Side-chain swaps in a minibinder against the Calx-beta domain of adhesion G-protein coupled receptor V1

The starting design is an 83-residue minibinder that lays two strands against the Calx-beta domain of human adhesion G-protein coupled receptor V1. All structures and binding outcomes here are computed predictions, with nothing measured in an assay.

Target: PVRFLQSIYLVPEEDHILIIPVVRGKDNNGNLIGSDEYEVSISYAVTTGNSTAHAQQNLDFIDLQPNTTVVFPPFIHESHLKFQIVDDTIPEIAESFHIML

Starting design: GSRSLNTAALTYNIDDDGRTQTFNLVEKKPGPEVTVYIAKDIADGLRAIRDDYAEYVEENGLDDDEYDAALAALAALIEEEEQ

Folding the sequences together gives this model.
Amino acid sequence: PVRFLQSIYLVPEEDHILIIPVVRGKDNNGNLIGSDEYEVSISYAVTTGNSTAHAQQNLDFIDLQPNTTVVFPPFIHESHLKFQIVDDTIPEIAESFHIML
Amino acid sequence: GSRSLNTAALTYNIDDDGRTQTFNLVEKKPGPEVTVYIAKDIADGLRAIRDDYAEYVEENGLDDDEYDAALAALAALIEEEEQ
């Protein structure tokens, strides 16, 4: 199964790139589950957060993956999602967004 | 400066660049979903995480010492950031 290594990220609102690891094919002990001989391509969804203050795509963050996909080449078990965090708002309460694999 | 807290209720880490903080909470362990919080003031971000988690715990009827411990750990982190 494809999964994240953390459930929550908290980042400052400033111009930088957030890098989120995504892993496939290993259990919590690092044991291979299934075959890793083939490329895997996963489409993910980016949605608004559960809080009243939603981060807005292309205003507060920018998804840097083409076609909202993450690719694991053959034999590669870790890939990365990259999001540009944008510093362009007056300080308010925190904003959030979700990524679903 | 890297700092971490690892308990059964809360895993908390600051990455090497000092910008990204990561959390694993009871019942919100790593899986196919992640939530990203963006805040100019880290204390505001921690409060948003605590508030969302408290709501999740209440809405799902979770009643165990682990959830109370996770909320207490979040409260301590918030207090540390404010003072």

Binder residues 33 to 39 run between two target segments, forming backbone hydrogen bonds with Ser7 to Glu13 on one side and Glu95 to Ile99 on the other. Binder residues 21 to 24 also follow the first segment, and a helix covers target Ile8 and Leu10. Each candidate is made from, and compared with, the parent sequence, meaning the best design so far. Swaps always name binder residues.

Q: Does F23L+K40R+E81N give better predicted affinity than the parent sequence has?

A: No, about equal affinity. Binder Arg40 keeps the salt bridge to target Asp87 and adds one to Glu13, while binder Leu23 loses the phenylalanine's contact with target Leu10. Position 81 makes no lasting contact either way.

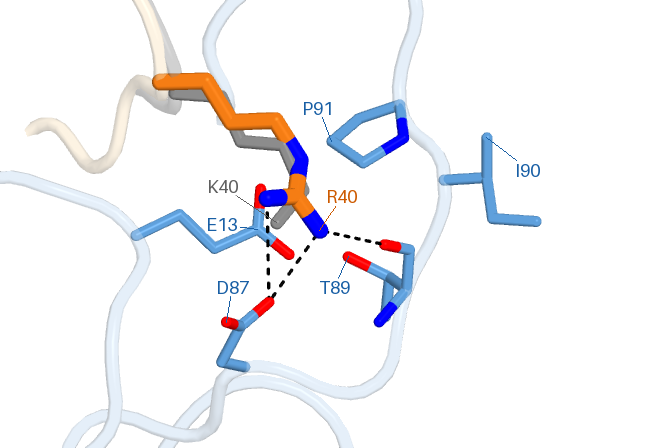
K40R near target Glu13, Asp87 and Thr89, with the old side chain gray, the new one orange and target residues blue. Throughout, dashed lines are the polar contacts of just the one model drawn; the discussion ignores those that don't recur across predictions.

Q: My colleague expects F23L+Y37W+K40R to bind more poorly than the parent sequence. Is that so?

A: No, it is predicted to bind slightly more strongly, and all three swaps carry forward. Binder Trp37 gives up target Ile8 but reaches Ala94 and Glu95. The other two swaps appear in the previous, neutral candidate, which suggests that the broader ring helps.

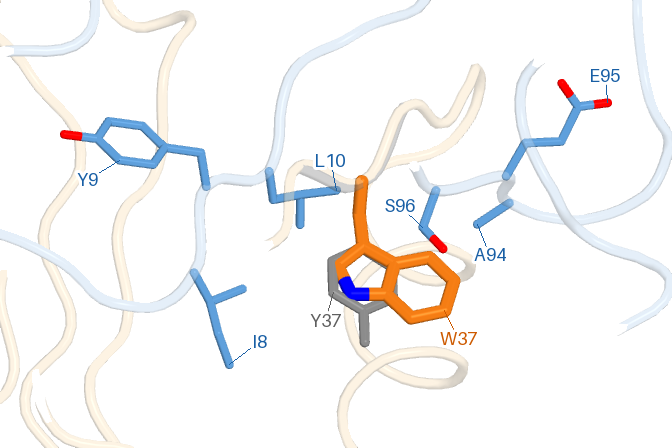
Y37W among target Ile8, Leu10, Ala94, Glu95 and Ser96.

Q: True or false: relative to the parent sequence, I38V is predicted to favor binding.

A: False; binding is essentially unaffected. The shorter valine loses target Asp60 and Phe97 but still meets Glu13 and Ile85 and bonds to the Glu95 backbone, which apparently suffices.

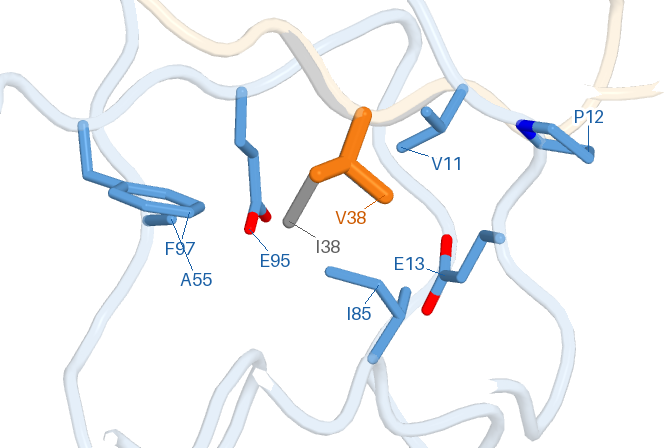
I38V beside target Glu13, Ile85 and Phe97.

Q: For predicted binding, is I49Y an upgrade or a downgrade?

A: A downgrade. On the binder's helix, Ile49 touches target Ile8 and Leu10, whereas tyrosine keeps only Ile8. Binder Ile42 also loses target Leu10, so the ring may unseat the helix from this hydrophobic patch.

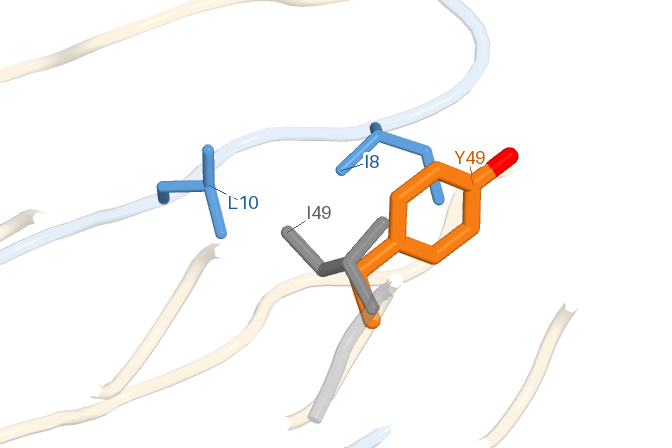
I49Y with target Ile8 and Leu10.

Q: Does R19Q+N24H+G31W improve predicted affinity?

A: No, affinity is far poorer. Binder Gln19 loses the salt bridge to target Glu14, and binder His24 loses the hydrogen bond to target Gln6. Tryptophan replaces a flexible loop glycine and meets target Pro1 and Arg3. No single swap can be blamed.

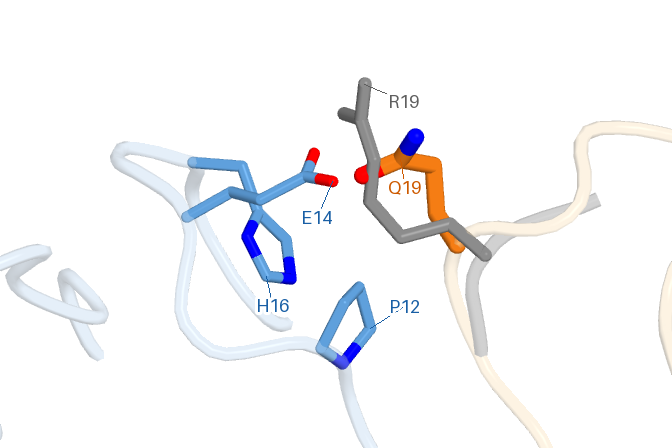
R19Q near target Pro12, Glu14 and His16.

Q: Is W37M a weaker binder than the parent sequence, as my colleague thinks?

A: No, modelled binding is comparable. Methionine loses target Ala94 but retains Leu10, Glu95, Ser96 and the backbone pairing. A flexible hydrophobic chain seems able to stand in for the ring.

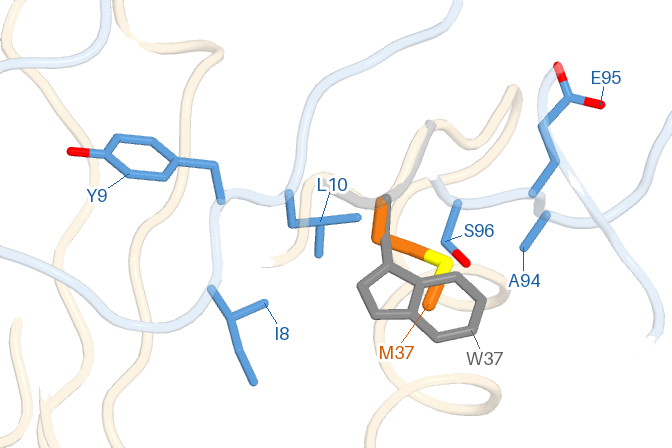
W37M among target Leu10, Ala94, Glu95 and Ser96.

Q: True or false: A39F would favor binding.

A: False; it is predicted to disfavor binding. At the strand's end, binder Ala39 rests against target Ala94. Phenylalanine instead contacts target Leu10, Val11 and Pro12, and may crowd out binder Ile42, which loses target Leu10.

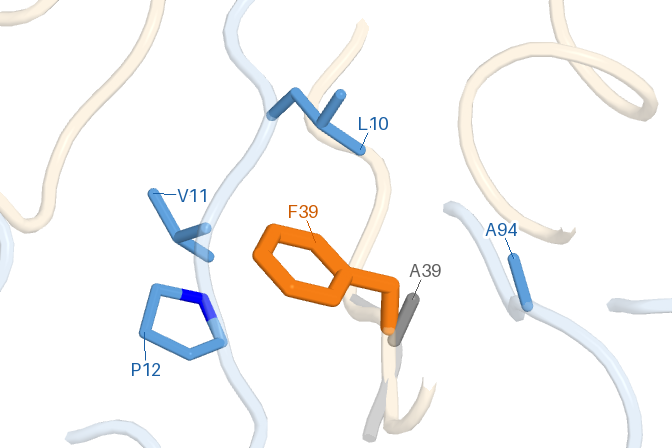
A39F with target Leu10, Val11, Pro12 and Ala94.

Q: Is R19H+E33L+V34Y an upgrade or a downgrade for binding?

A: A large predicted downgrade. Binder His19 has a hydrogen bond to target Glu14 in place of the salt bridge, and binder Leu33 cannot hydrogen-bond to target His98. Binder Tyr34 brings a bulky polar ring among target Phe4, Tyr9 and Ile99. Any of these could contribute.

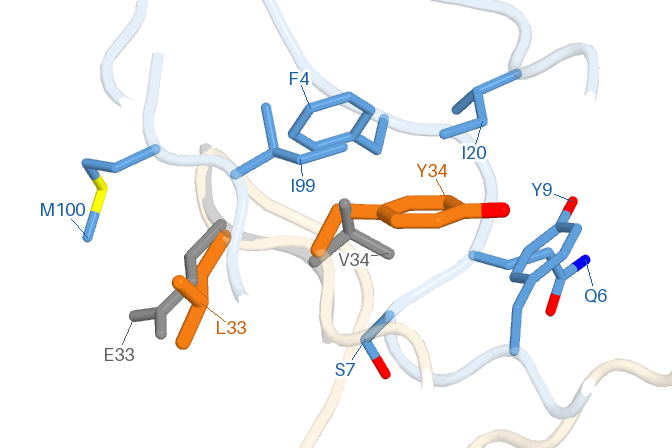
V34Y and E33L near target Phe4, Tyr9, Ile99 and Met100.

Q: Does T22I give better affinity than the parent sequence has?

A: Yes, better predicted affinity, and the swap is kept. Both side chains lie against target Gln6 and Tyr9, so no new contact explains the gain. Isoleucine preserves threonine's strand-friendly branching, and its greasier surface may suit the aromatic ring.

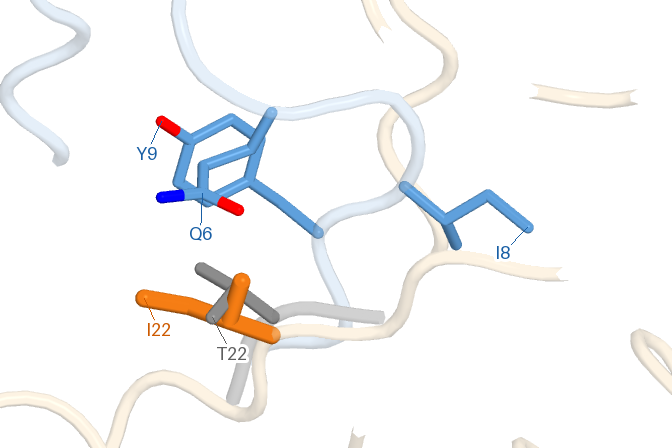
T22I beside target Gln6, Ile8 and Tyr9.

Q: My colleague suspects that V36I weakens binding. Do you agree?

A: No, computed binding is comparable. This strand position keeps target Leu18 and Phe97 and adds Tyr9 and Ile20. There seems to be room for the extra carbon, but little reward.

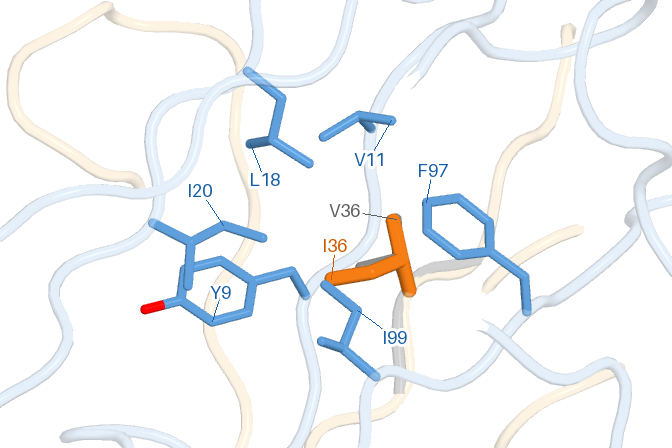
V36I among target Tyr9, Leu18, Ile20 and Phe97.

Q: True or false: T20I+N24Y+V34H would favor binding.

A: False; predicted binding weakens. Binder Tyr24 loses the hydrogen bonds to target Gln6 and Ser7, and binder His34 puts a polar ring in a largely hydrophobic site. The backbone bond to target Leu10 shifts from binder Gln21 to Ile20. These effects cannot be separated.

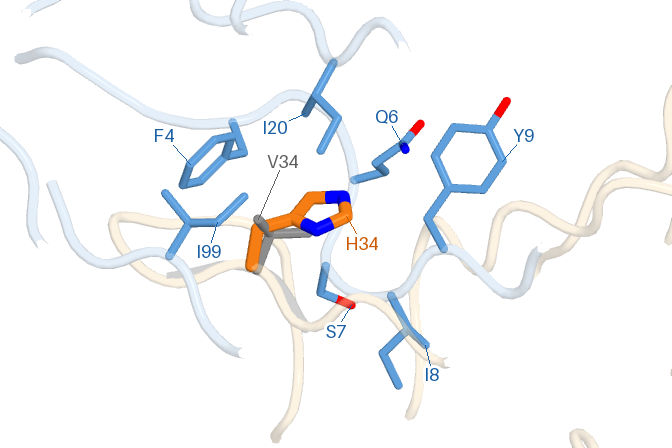
V34H among target Phe4, Gln6, Tyr9 and Ile99.

Q: For predicted binding, is Q21R an upgrade or a downgrade?

A: A slight upgrade, and it joins the parent sequence. Arginine, like glutamine, touches target Leu10 and pairs with its backbone. The contacts do not explain the gain.

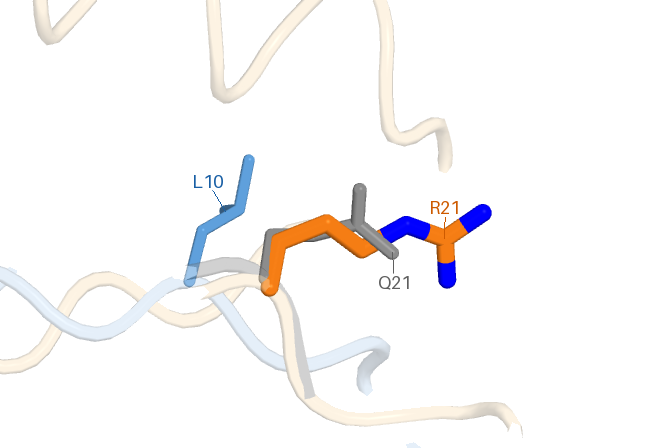
Q21R beside target Leu10.

Q: Does T35L improve affinity for the target?

A: No, predicted affinity is far poorer. Binder Thr35 sits mid-strand, pairing with the backbone of target Ser7 and Tyr9 and hydrogen-bonding to His98. Leucine lacks its hydroxyl and beta branch, either of which may matter, but this candidate cannot be placed reliably, so its contacts are unknown.

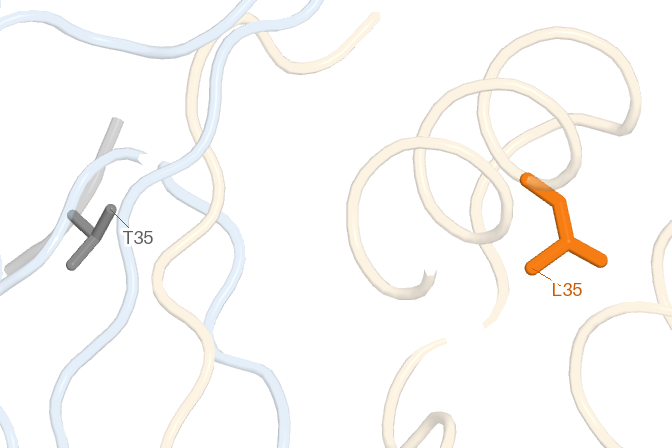
T35L, with the parent binder laid onto the new pose.

Q: Does R19W bind more poorly than the parent sequence, as my colleague believes?

A: Yes, the prediction sides with your colleague. Tryptophan in this loop lies against target Leu10, Val11 and Pro12, abandoning His16 and the Glu14 salt bridge. Hydrophobic bulk seems a poor substitute for arginine's reach and charge.

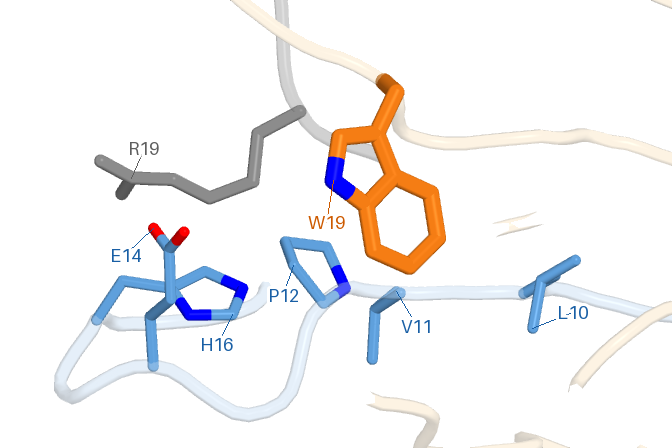
R19W near target Leu10, Pro12, Glu14 and His16.

Q: True or false: L23M would favor binding.

A: False; modelled binding is about the same. Methionine preserves the bonds from this strand's backbone to target Ser7 and Ile8, and covers Ile8 as the similarly hydrophobic leucine does.

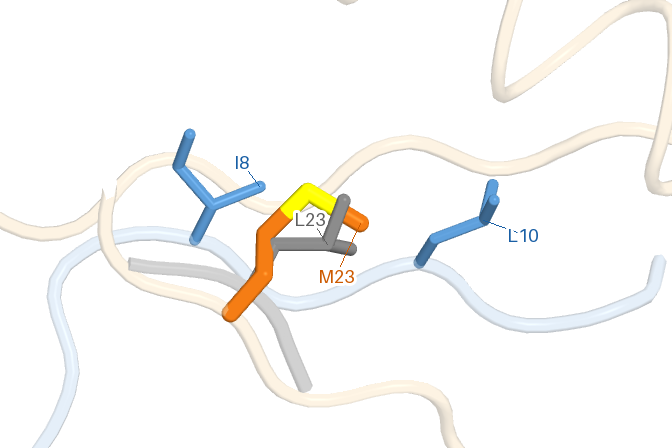
L23M with target Ile8 and Leu10.

Q: Is K28H+E33Y+V34M an upgrade or a downgrade for predicted binding?

A: Neither; a sideways move. Binder His28 keeps a backbone bond to target Ser7, and binder Tyr33 still hydrogen-bonds to target His98. Binder Met34 stays against target Phe4 and Tyr9, perhaps flexing to fit, though the swaps could offset one another.

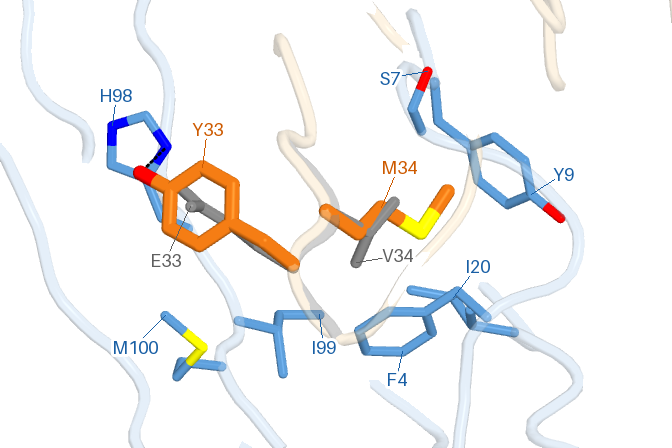
V34M and E33Y near target Phe4, Tyr9, His98 and Met100.

Q: Does R40G give better affinity than the parent sequence has?

A: No, about equal predicted affinity. In the current parent, Arg40 forms salt bridges with target Glu13 and Asp87. Glycine forfeits both, suggesting that these loop contacts add little, as is common when water competes for the charges.

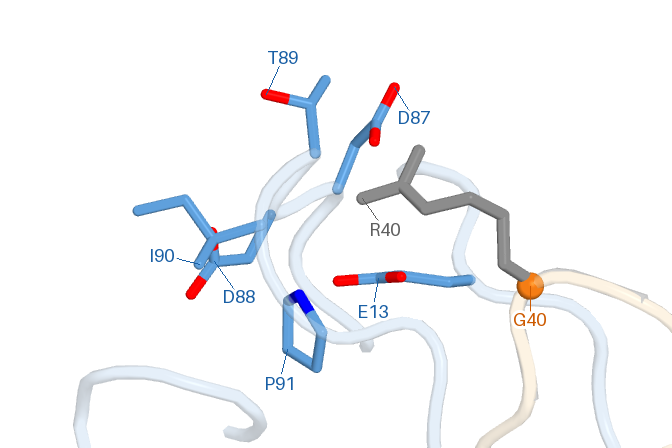
R40G near target Glu13, Asp87 and Ile90.

Q: My colleague thinks V34Y alone weakens binding. What is your opinion?

A: Your colleague is right about the prediction, and the loss is large. Tyrosine keeps valine's partners, adds target Gln6 and Ile20, and hydrogen-bonds to Tyr9, while binder Glu33 loses its bond to target His98. The rigid ring probably strains a snug site, and could account for the earlier R19H+E33L+V34Y result.

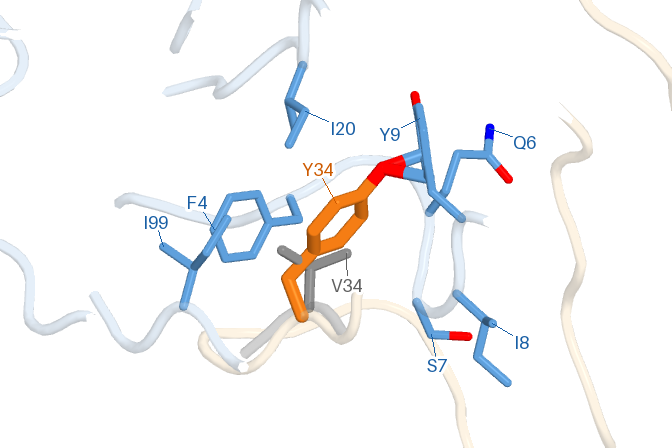
V34Y among target Phe4, Gln6, Tyr9, Ile20 and Ile99.

Q: True or false: R40Y would favor binding.

A: False; computed binding hardly changes. Tyrosine loses arginine's salt bridges and only grazes target Glu13 and Pro91, again suggesting a tolerant position.

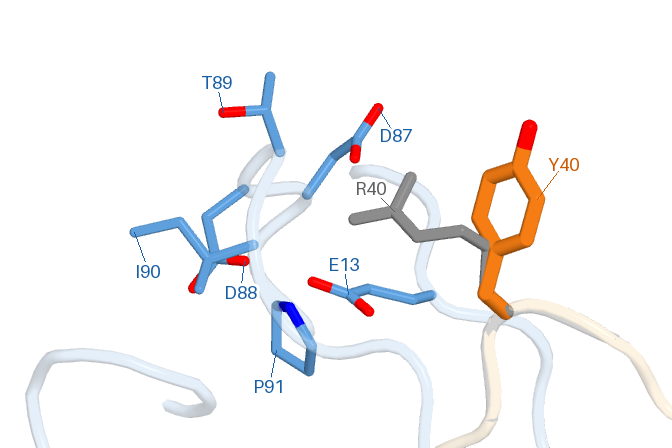
R40Y near target Glu13, Asp87 and Pro91.

The best design overall carries Q21R+T22I+F23L+Y37W+K40R. It is predicted to bind far better than the starting design, with a confidently modelled interface.

Final design: GSRSLNTAALTYNIDDDGRTRILNLVEKKPGPEVTVWIARDIADGLRAIRDDYAEYVEENGLDDDEYDAALAALAALIEEEEQ

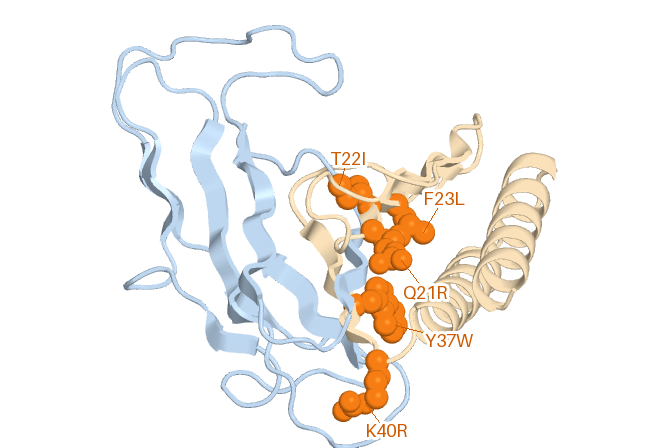
The final complex, with the target pale blue, the binder pale orange and side chains that differ from the start as orange spheres.

The predictions favor a binder whose strand at 33 to 39 pairs with the target along both edges and keeps compact side chains: valine at 34, threonine at 35, valine or isoleucine at 36 and 38, and alanine at 39. Position 37 suits tryptophan or methionine. Along the binder's other contacting stretch, they favor arginine at 19 and, slightly, at 21, with isoleucine at 22. Isoleucine at 49 holds the helix over target Ile8 and Leu10.

Binder position 23 accepts several hydrophobic residues, and 40 needs no charge. The swaps to avoid are leucine at 35, tyrosine and possibly histidine at 34, and the large aromatics tried at 19, 39 and 49. Preserving the fit of the strands appears to matter more for predicted binding than adding contacts.